# Changing a minibinder against a Sulfobacillus DUF4325 protein

The surface covered by this binder, on a DUF4325 domain-containing protein from Sulfobacillus, is part helix and part loop. Both parts offer hydrophobic side chains, with polar and charged groups among them.

Target sequence: MEPLIIDCAAFCHSPILGQRAQAQPLRTLLETHIAQNHPVICDFRGVEVLTSAFMDECFGQLWDHVPHDTLRTLIRVRHLNANNHAIWQFVLAHRNTASHPRHNDA

Starting minibinder, 76 residues: MSRKEKTFVLIDQVGEVSVKFHRTMKQERGEDAERKLLRYYRKMMRILSQIKKLDPPVSAFFGQLVKNLVNQYLNQ

Backbone model:
């Protein structure tokens, strides 16, 4: 099945993703597609800045309550700049669950 | 409030100031903009100092992100 591609800057109407309230509609959209077993790519092209608050509200919440194998299968992110990629990794590391990864952790 | 919770409140705060820094850097010019950028930088450094008392590795991580943002400004 071909993935849905979400243009995150366009979906949130801003190249600056700084607030938890901005993240909530995106998280809800991802939850809907996860429930339908639909793969999604979150495209961060055009996102100049995001904060750990935004990433935690969107992806941290998913990481906390959706099985990691499901997330790895259905949700991909792309075009995070170096700072934004580091923030994404930081948030997921702090939401780490007891799920066992099948690949290298990093 | 726990040590971990206090740290995440401060992380959220430094993130908020970093957005103001970025927005000012991109959208404003002149001496007023430069004064605002210096004020935001000082505020981010103060928050990082508070984080350092609670979790030095986390302070170092966000400190590098702040340094990258300041370098982006200096190189534009």
């Amino acid at each position: 099945m071909e993935p849905l591609i979400i243009d995150c800057a366009a979906f949130c109407h801003s190249p600056i993703l700084g607030q938890r309230a901005q993240a909530q509609p995106l998280r809800t959209l991802l939850e809907t597609h996860i429930a339908q077993n639909h793969p999604v790519i979150c495209d961060f092209r055009g996102v100049e800045v995001l904060t750990s608050a935004f990433m935690d509200e969107c992806f941290g919440q998913l990481w906390d309550h959706v099985p990691h194998d499901t997330l790895r299968t259905l949700i991909r992110v792309r075009h995070l700049n170096a700072n934004n990629h580091a923030i994404w990794q930081f948030v997921l590391a702090h939401r780490n669950t007891a799920s066992h990864p099948r690949h290298n952790d990093a | 409030m726990s040590r971990k919770e206090k740290t995440f409140v401060l992380i959220d705060q430094v993130g908020e100031v970093s957005v103001k820094f970025h927005r000012t850097m991109k959208q404003e010019r002149g001496e007023d903009a430069e004064r605002k950028l210096l004020r935001y930088y000082r505020k981010m450094m103060r928050i990082l100092s508070q984080i350092k008392k609670l979790d030095p590795p986390v302070s170092a991580f966000f400190g590098q992100l702040v340094k990258n943002l300041v370098n982006q400004y200096l190189n534009q």

The binder's third helix lies against target Asn83, Ala86, Ile87 and Phe90. Its first helix reaches from target His94, past Arg20, to the loop residues Ile16, Glu48 and Val49.

All structures and outcomes here are computed predictions about the interface, not measurements. Each trial changes the current lead, which at first is the starting design.

## Trial 1: Asp12Glu

Binder Asp12, in helix 1, forms a salt bridge with target Arg20. On a quick pass, Asp12Glu seems to hurt predicted binding, so it is dropped. Glutamate keeps the bridge and touches target Ala53, but its longer side chain brings a negative charge near target Asp56, which probably repels it.

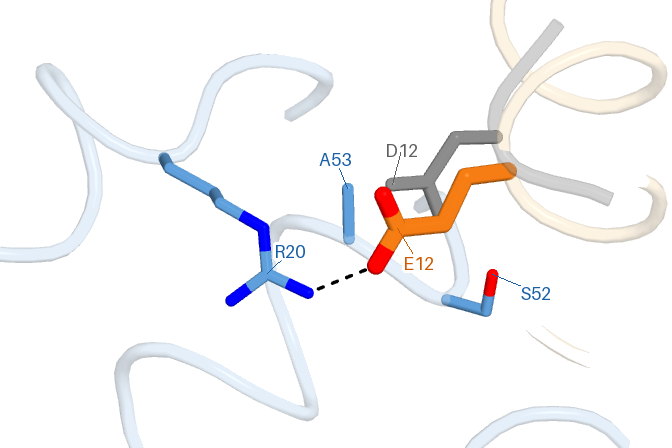
Asp12Glu beside target Arg20, Ser52 and Ala53, with the old side chain gray, the new one orange and target residues blue. Only one of the repeated predictions is pictured each time, with dashes for its possible hydrogen bonds; the text goes by what most predictions agree on, which may be fewer bonds.

## Trial 2: Phe62Ile

In binder helix 3, Phe62 rests against target Ser52 and Phe90. Predicted binding by the Phe62Ile variant falls far behind that of the current lead, and phenylalanine stays. Isoleucine makes no lasting target contact, suggesting that a shorter, branched side chain cannot match the ring's reach.

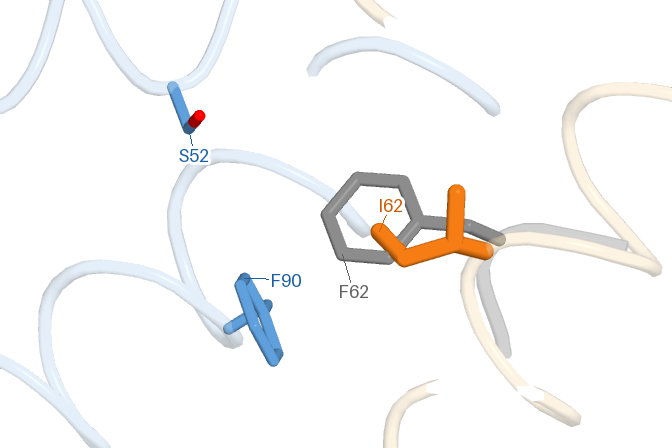
Phe62Ile with target Ser52 and Phe90.

## Trial 3: Lys4Leu and Lys26Tyr

Both lysines sit in binder helix 1, where Lys4 grazes target His94 and Lys26 has no regular partner. The variant's computed affinity is much lower than the current lead's, so neither change is kept. It cannot be placed reliably on the target, leaving no contacts to explain the loss.

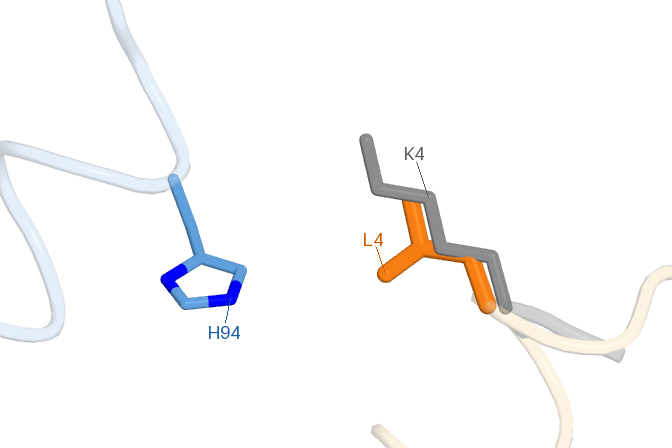
Lys4Leu near target His94, with the variant overlaid on the earlier design's pose.

## Trial 4: Phe62Met and Asn68Gln

Binder Phe62 touches target Ser52 and Phe90, while Asn68, further along helix 3, hydrogen-bonds to target Asn83. This pair seems to hurt modelled binding badly and is discarded. No dependable binding arrangement emerges. Both replacements are more flexible and may fit less snugly, though their effects cannot be separated.

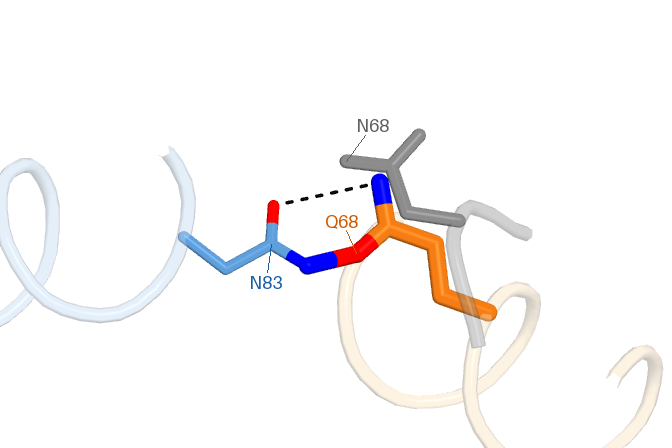
Asn68Gln with target Asn83.

## Trial 5: Ser18Tyr and Asn71Lys

Neither Ser18 in binder helix 1 nor Asn71 in helix 3 consistently touches the target. Predicted binding by this variant surpasses that of the current lead, and both changes carry forward.

Tyr18 now lies against target Val49, while Lys71 finds no steady partner and binder Arg23 loses contact with target Ile16. Covering a hydrophobic valine with an aromatic ring plausibly helps, but neither change is tested alone.

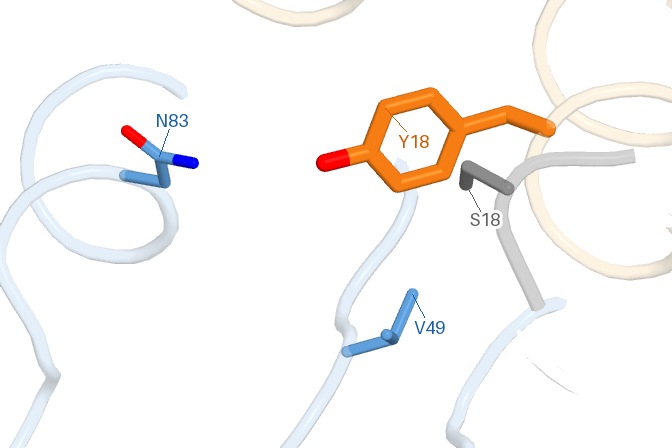
Ser18Tyr with target Val49 and Asn83.

## Trial 6: Leu65Asp

Leu65, in binder helix 3, nestles against target Asn83 and Ile87. With aspartate there, expected affinity is far lower than the current lead's, so leucine remains. The variant's position on the target is uncertain. Burying a charge beside hydrophobic Ile87 would likely be costly.

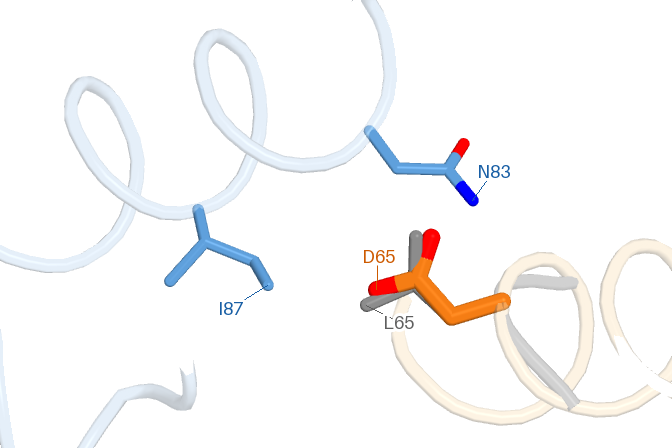
Leu65Asp near target Asn83 and Ile87, with the variant overlaid on the earlier design's pose.

## Trial 7: Phe8Ile and Phe61Tyr

Binder Phe8, in helix 1, meets target His94, and Phe61, in helix 3, covers target Ala86 and Phe90. Together the changes appear to weaken predicted binding sharply and are set aside. The modelled complex is unreliable. Removing one ring or adding a polar hydroxyl to the other could be responsible.

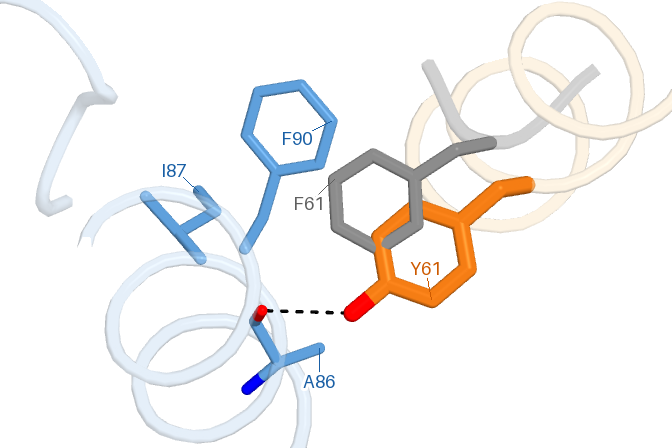
Phe61Tyr with target Ala86, Ile87 and Phe90.

## Trial 8: Gly15Thr and Leu65Gln

Gly15, in binder helix 1, just brushes target Thr51, while Leu65 contacts target Asn83 and Ile87. Computed binding trails far behind that of the current lead, which stands. With no clear placement to inspect, the cause is a guess: threonine may crowd the target loop, or glutamine may be too polar for leucine's spot.

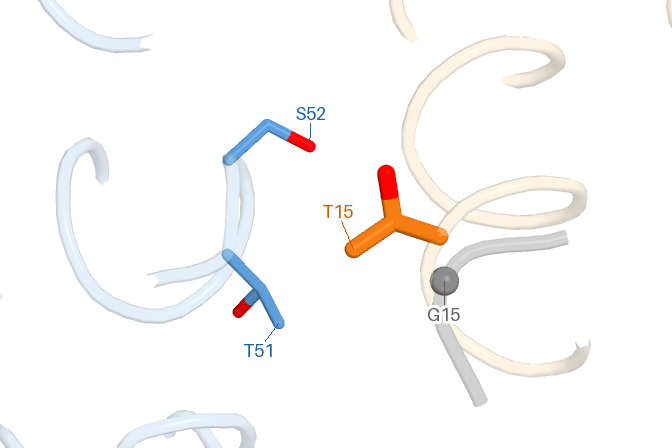
Gly15Thr with target Thr51 and Ser52.

## Trial 9: Asp12Thr and His22Met

In binder helix 1, Asp12 pairs with target Arg20, and His22 touches target Ile16, Glu48 and Val49, hydrogen-bonding to the glutamate. The variant's predicted affinity is much lower, so both changes are dropped. It finds no convincing fit, perhaps because threonine cannot form the salt bridge and methionine cannot replace the hydrogen bond.

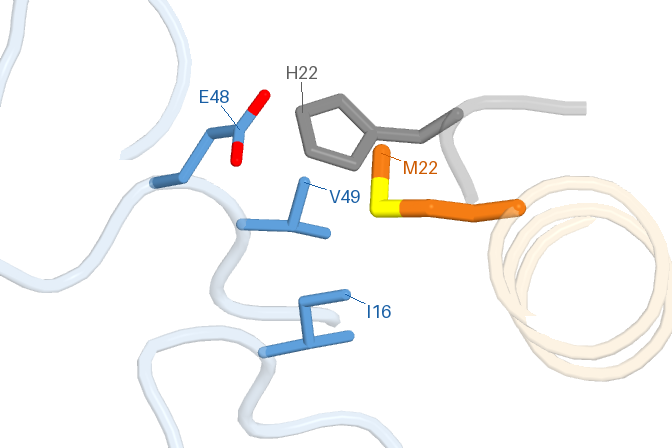
His22Met with target Ile16, Glu48 and Val49.

## Trial 10: Gln27Glu

Gln27, in binder helix 1, makes no sustained target contact. Gln27Glu seems to help predicted binding and joins the current lead. Glutamate has no steady target partner either, so the contacts do not explain the gain.

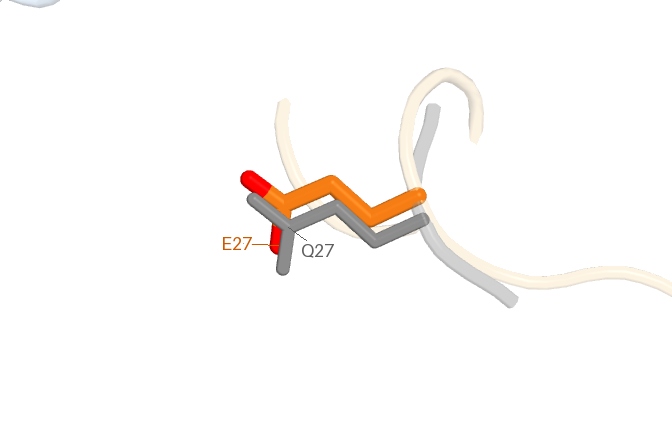
Gln27Glu, with no target residue near enough to draw.

## Trial 11: Val58Ile and Phe61Tyr

These neighbors on binder helix 3 both touch target Phe90, and Phe61 also meets target Ala86. Modelled binding by the variant falls far short of the current lead's, and neither change stays.

Those contacts survive, and Tyr61 even adds a hydrogen bond to the backbone of Ala86, so the loss has no obvious cause. Extra bulk may strain the fit, or the bond may not repay the cost of stripping water from the hydroxyl.

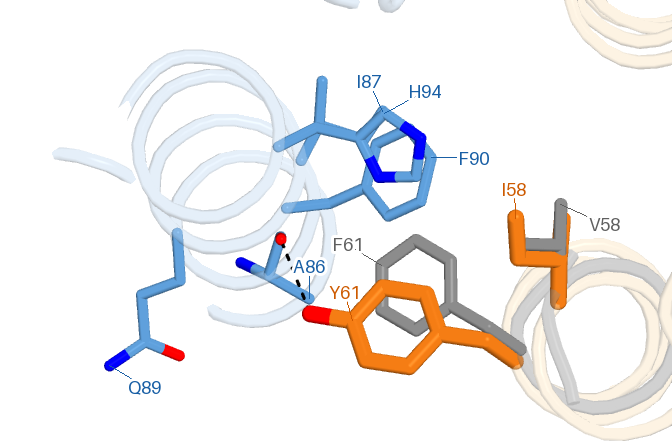
Phe61Tyr and Val58Ile with target Ala86, Ile87, Gln89, Phe90 and His94.

## Trial 12: Phe61His and Leu65Tyr

Binder Phe61 covers target Ala86 and Phe90, and Leu65, a turn away, covers target Asn83 and Ile87. Computed affinity is far lower for this variant, so the current lead is unchanged.

Tyr65 keeps leucine's partners and hydrogen-bonds to the backbone of target Leu50, but His61 loses Phe90. That lost aromatic packing may outweigh the new bond, although tyrosine's bulk could also contribute.

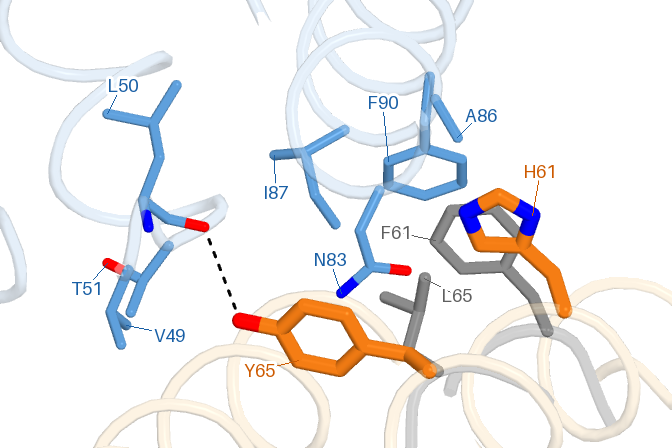
Leu65Tyr and Phe61His with target residues including Leu50, Asn83, Ala86, Ile87 and Phe90.

## Trial 13: Asp12Asn

Binder Asp12 offers target Arg20 a negative charge, whereas asparagine is similar in shape but neutral. The swap seems to damage predicted binding severely and is not kept. The variant has no trustworthy docking position. Since size hardly changes, the missing salt bridge is the likely cause.

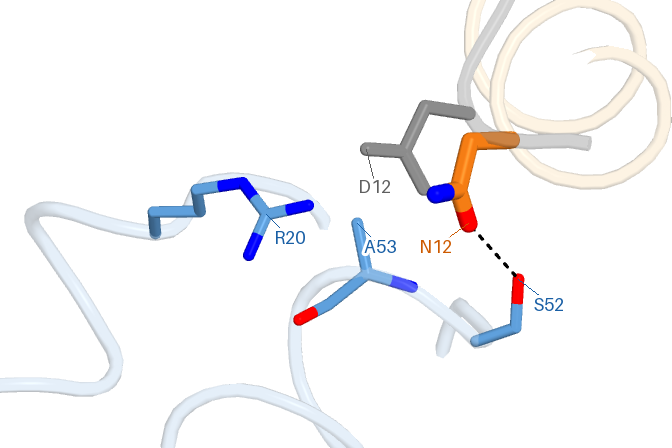
Asp12Asn with target Arg20, Ser52 and Ala53.

## Trial 14: Val14Leu and Leu37Asn

Val14 in binder helix 1 and Leu37 in helix 2 both lack stable target contacts. Predicted binding by the variant exceeds that of the current lead, and both changes are adopted.

Neither new residue engages the target steadily. Elsewhere, binder Phe8 gains contact with target Phe90 and binder Lys26 with target Glu48, while binder Phe62 leaves target Ser52. One or both changes may act indirectly, by adjusting how the helices sit.

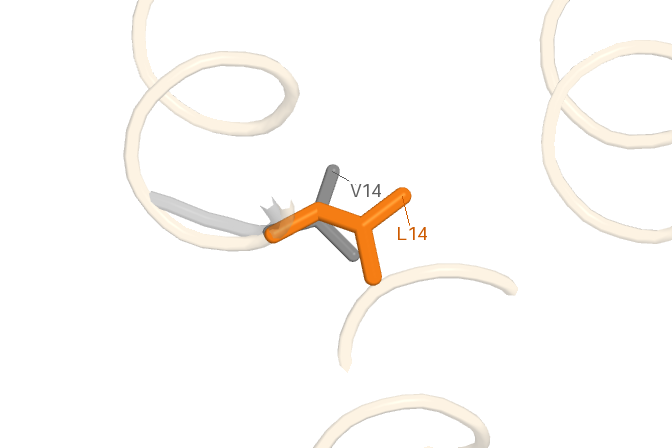
Val14Leu, with no target residue within drawing range.

## Trial 15: Phe61Tyr and Phe62Ile

In the current lead, both binder rings lean on target Phe90, and Phe61 also touches target Ala86. The variant's expected affinity is much lower, so both phenylalanines stay. Its binding geometry is unresolved, but Phe62Ile alone was already costly and may be enough to explain this.

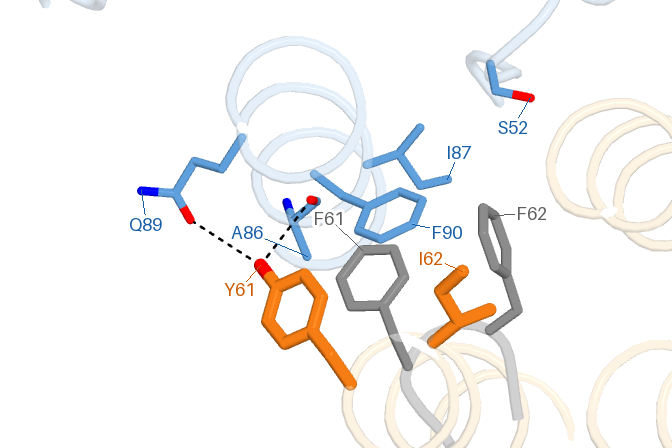
Phe61Tyr and Phe62Ile with target Ser52, Ala86, Ile87, Gln89 and Phe90.

## Trial 16: Val19Phe

Val19, in binder helix 1, sits against target Ile16. Computed binding by the Val19Phe variant lags far behind that of the current lead, and valine is retained. No well-defined complex results. Both residues are hydrophobic, so the ring is probably too large for the space.

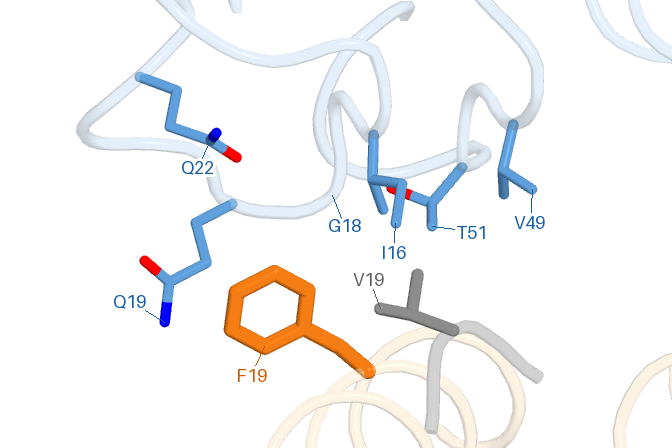
Val19Phe with target residues including Ile16, Gly18, Val49 and Thr51.

## The resulting design

The best design overall comes from trial 14 and carries Val14Leu, Ser18Tyr, Gln27Glu, Leu37Asn and Asn71Lys.

Final sequence: MSRKEKTFVLIDQLGEVYVKFHRTMKEERGEDAERKNLRYYRKMMRILSQIKKLDPPVSAFFGQLVKNLVKQYLNQ

Its predicted binding is far better than the starting design's, and its interface is modelled with confidence. In this complex, binder Tyr18 also hydrogen-bonds to target Asn83, binder Lys26 forms a salt bridge with target Glu48, and binder Arg23 again touches target Ile16.

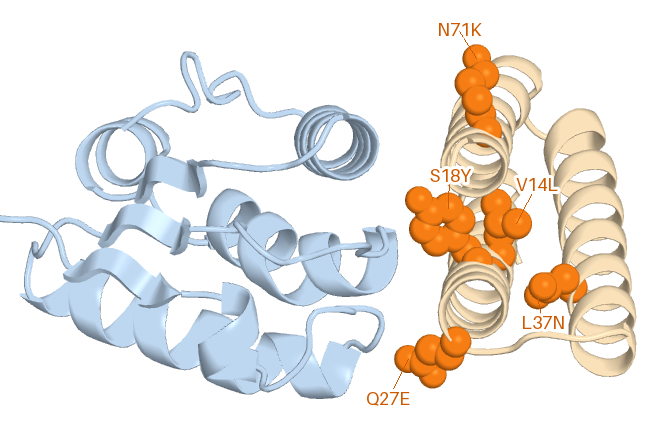
The final complex, with the target pale blue, the binder pale orange and side chains that differ from the start as orange spheres.

## What this target wants from a binder

The predictions favor a hydrophobic cluster around target Phe90, built from binder Phe8, Ile11, Val58, Phe61 and Phe62, with Leu65 covering target Ile87. They prefer phenylalanine to isoleucine at position 62 and leucine to aspartate at 65. Every variant with a more polar ring at 61 fares poorly, though each carries a second change.

Opposite target Arg20, they favor a short, negative side chain at binder position 12, where both lengthening and neutralizing are penalized. Along the target loops, they favor a compact hydrophobic residue at 19, with Tyr18 over target Val49 and His22 and Lys26 beside target Glu48. Binder Asn68 supplies a polar partner for target Asn83.

Overall, the predictions argue against disturbing established packing, even when a hydrogen bond is gained. Every predicted improvement here comes from changing positions that had no steady hold on the target.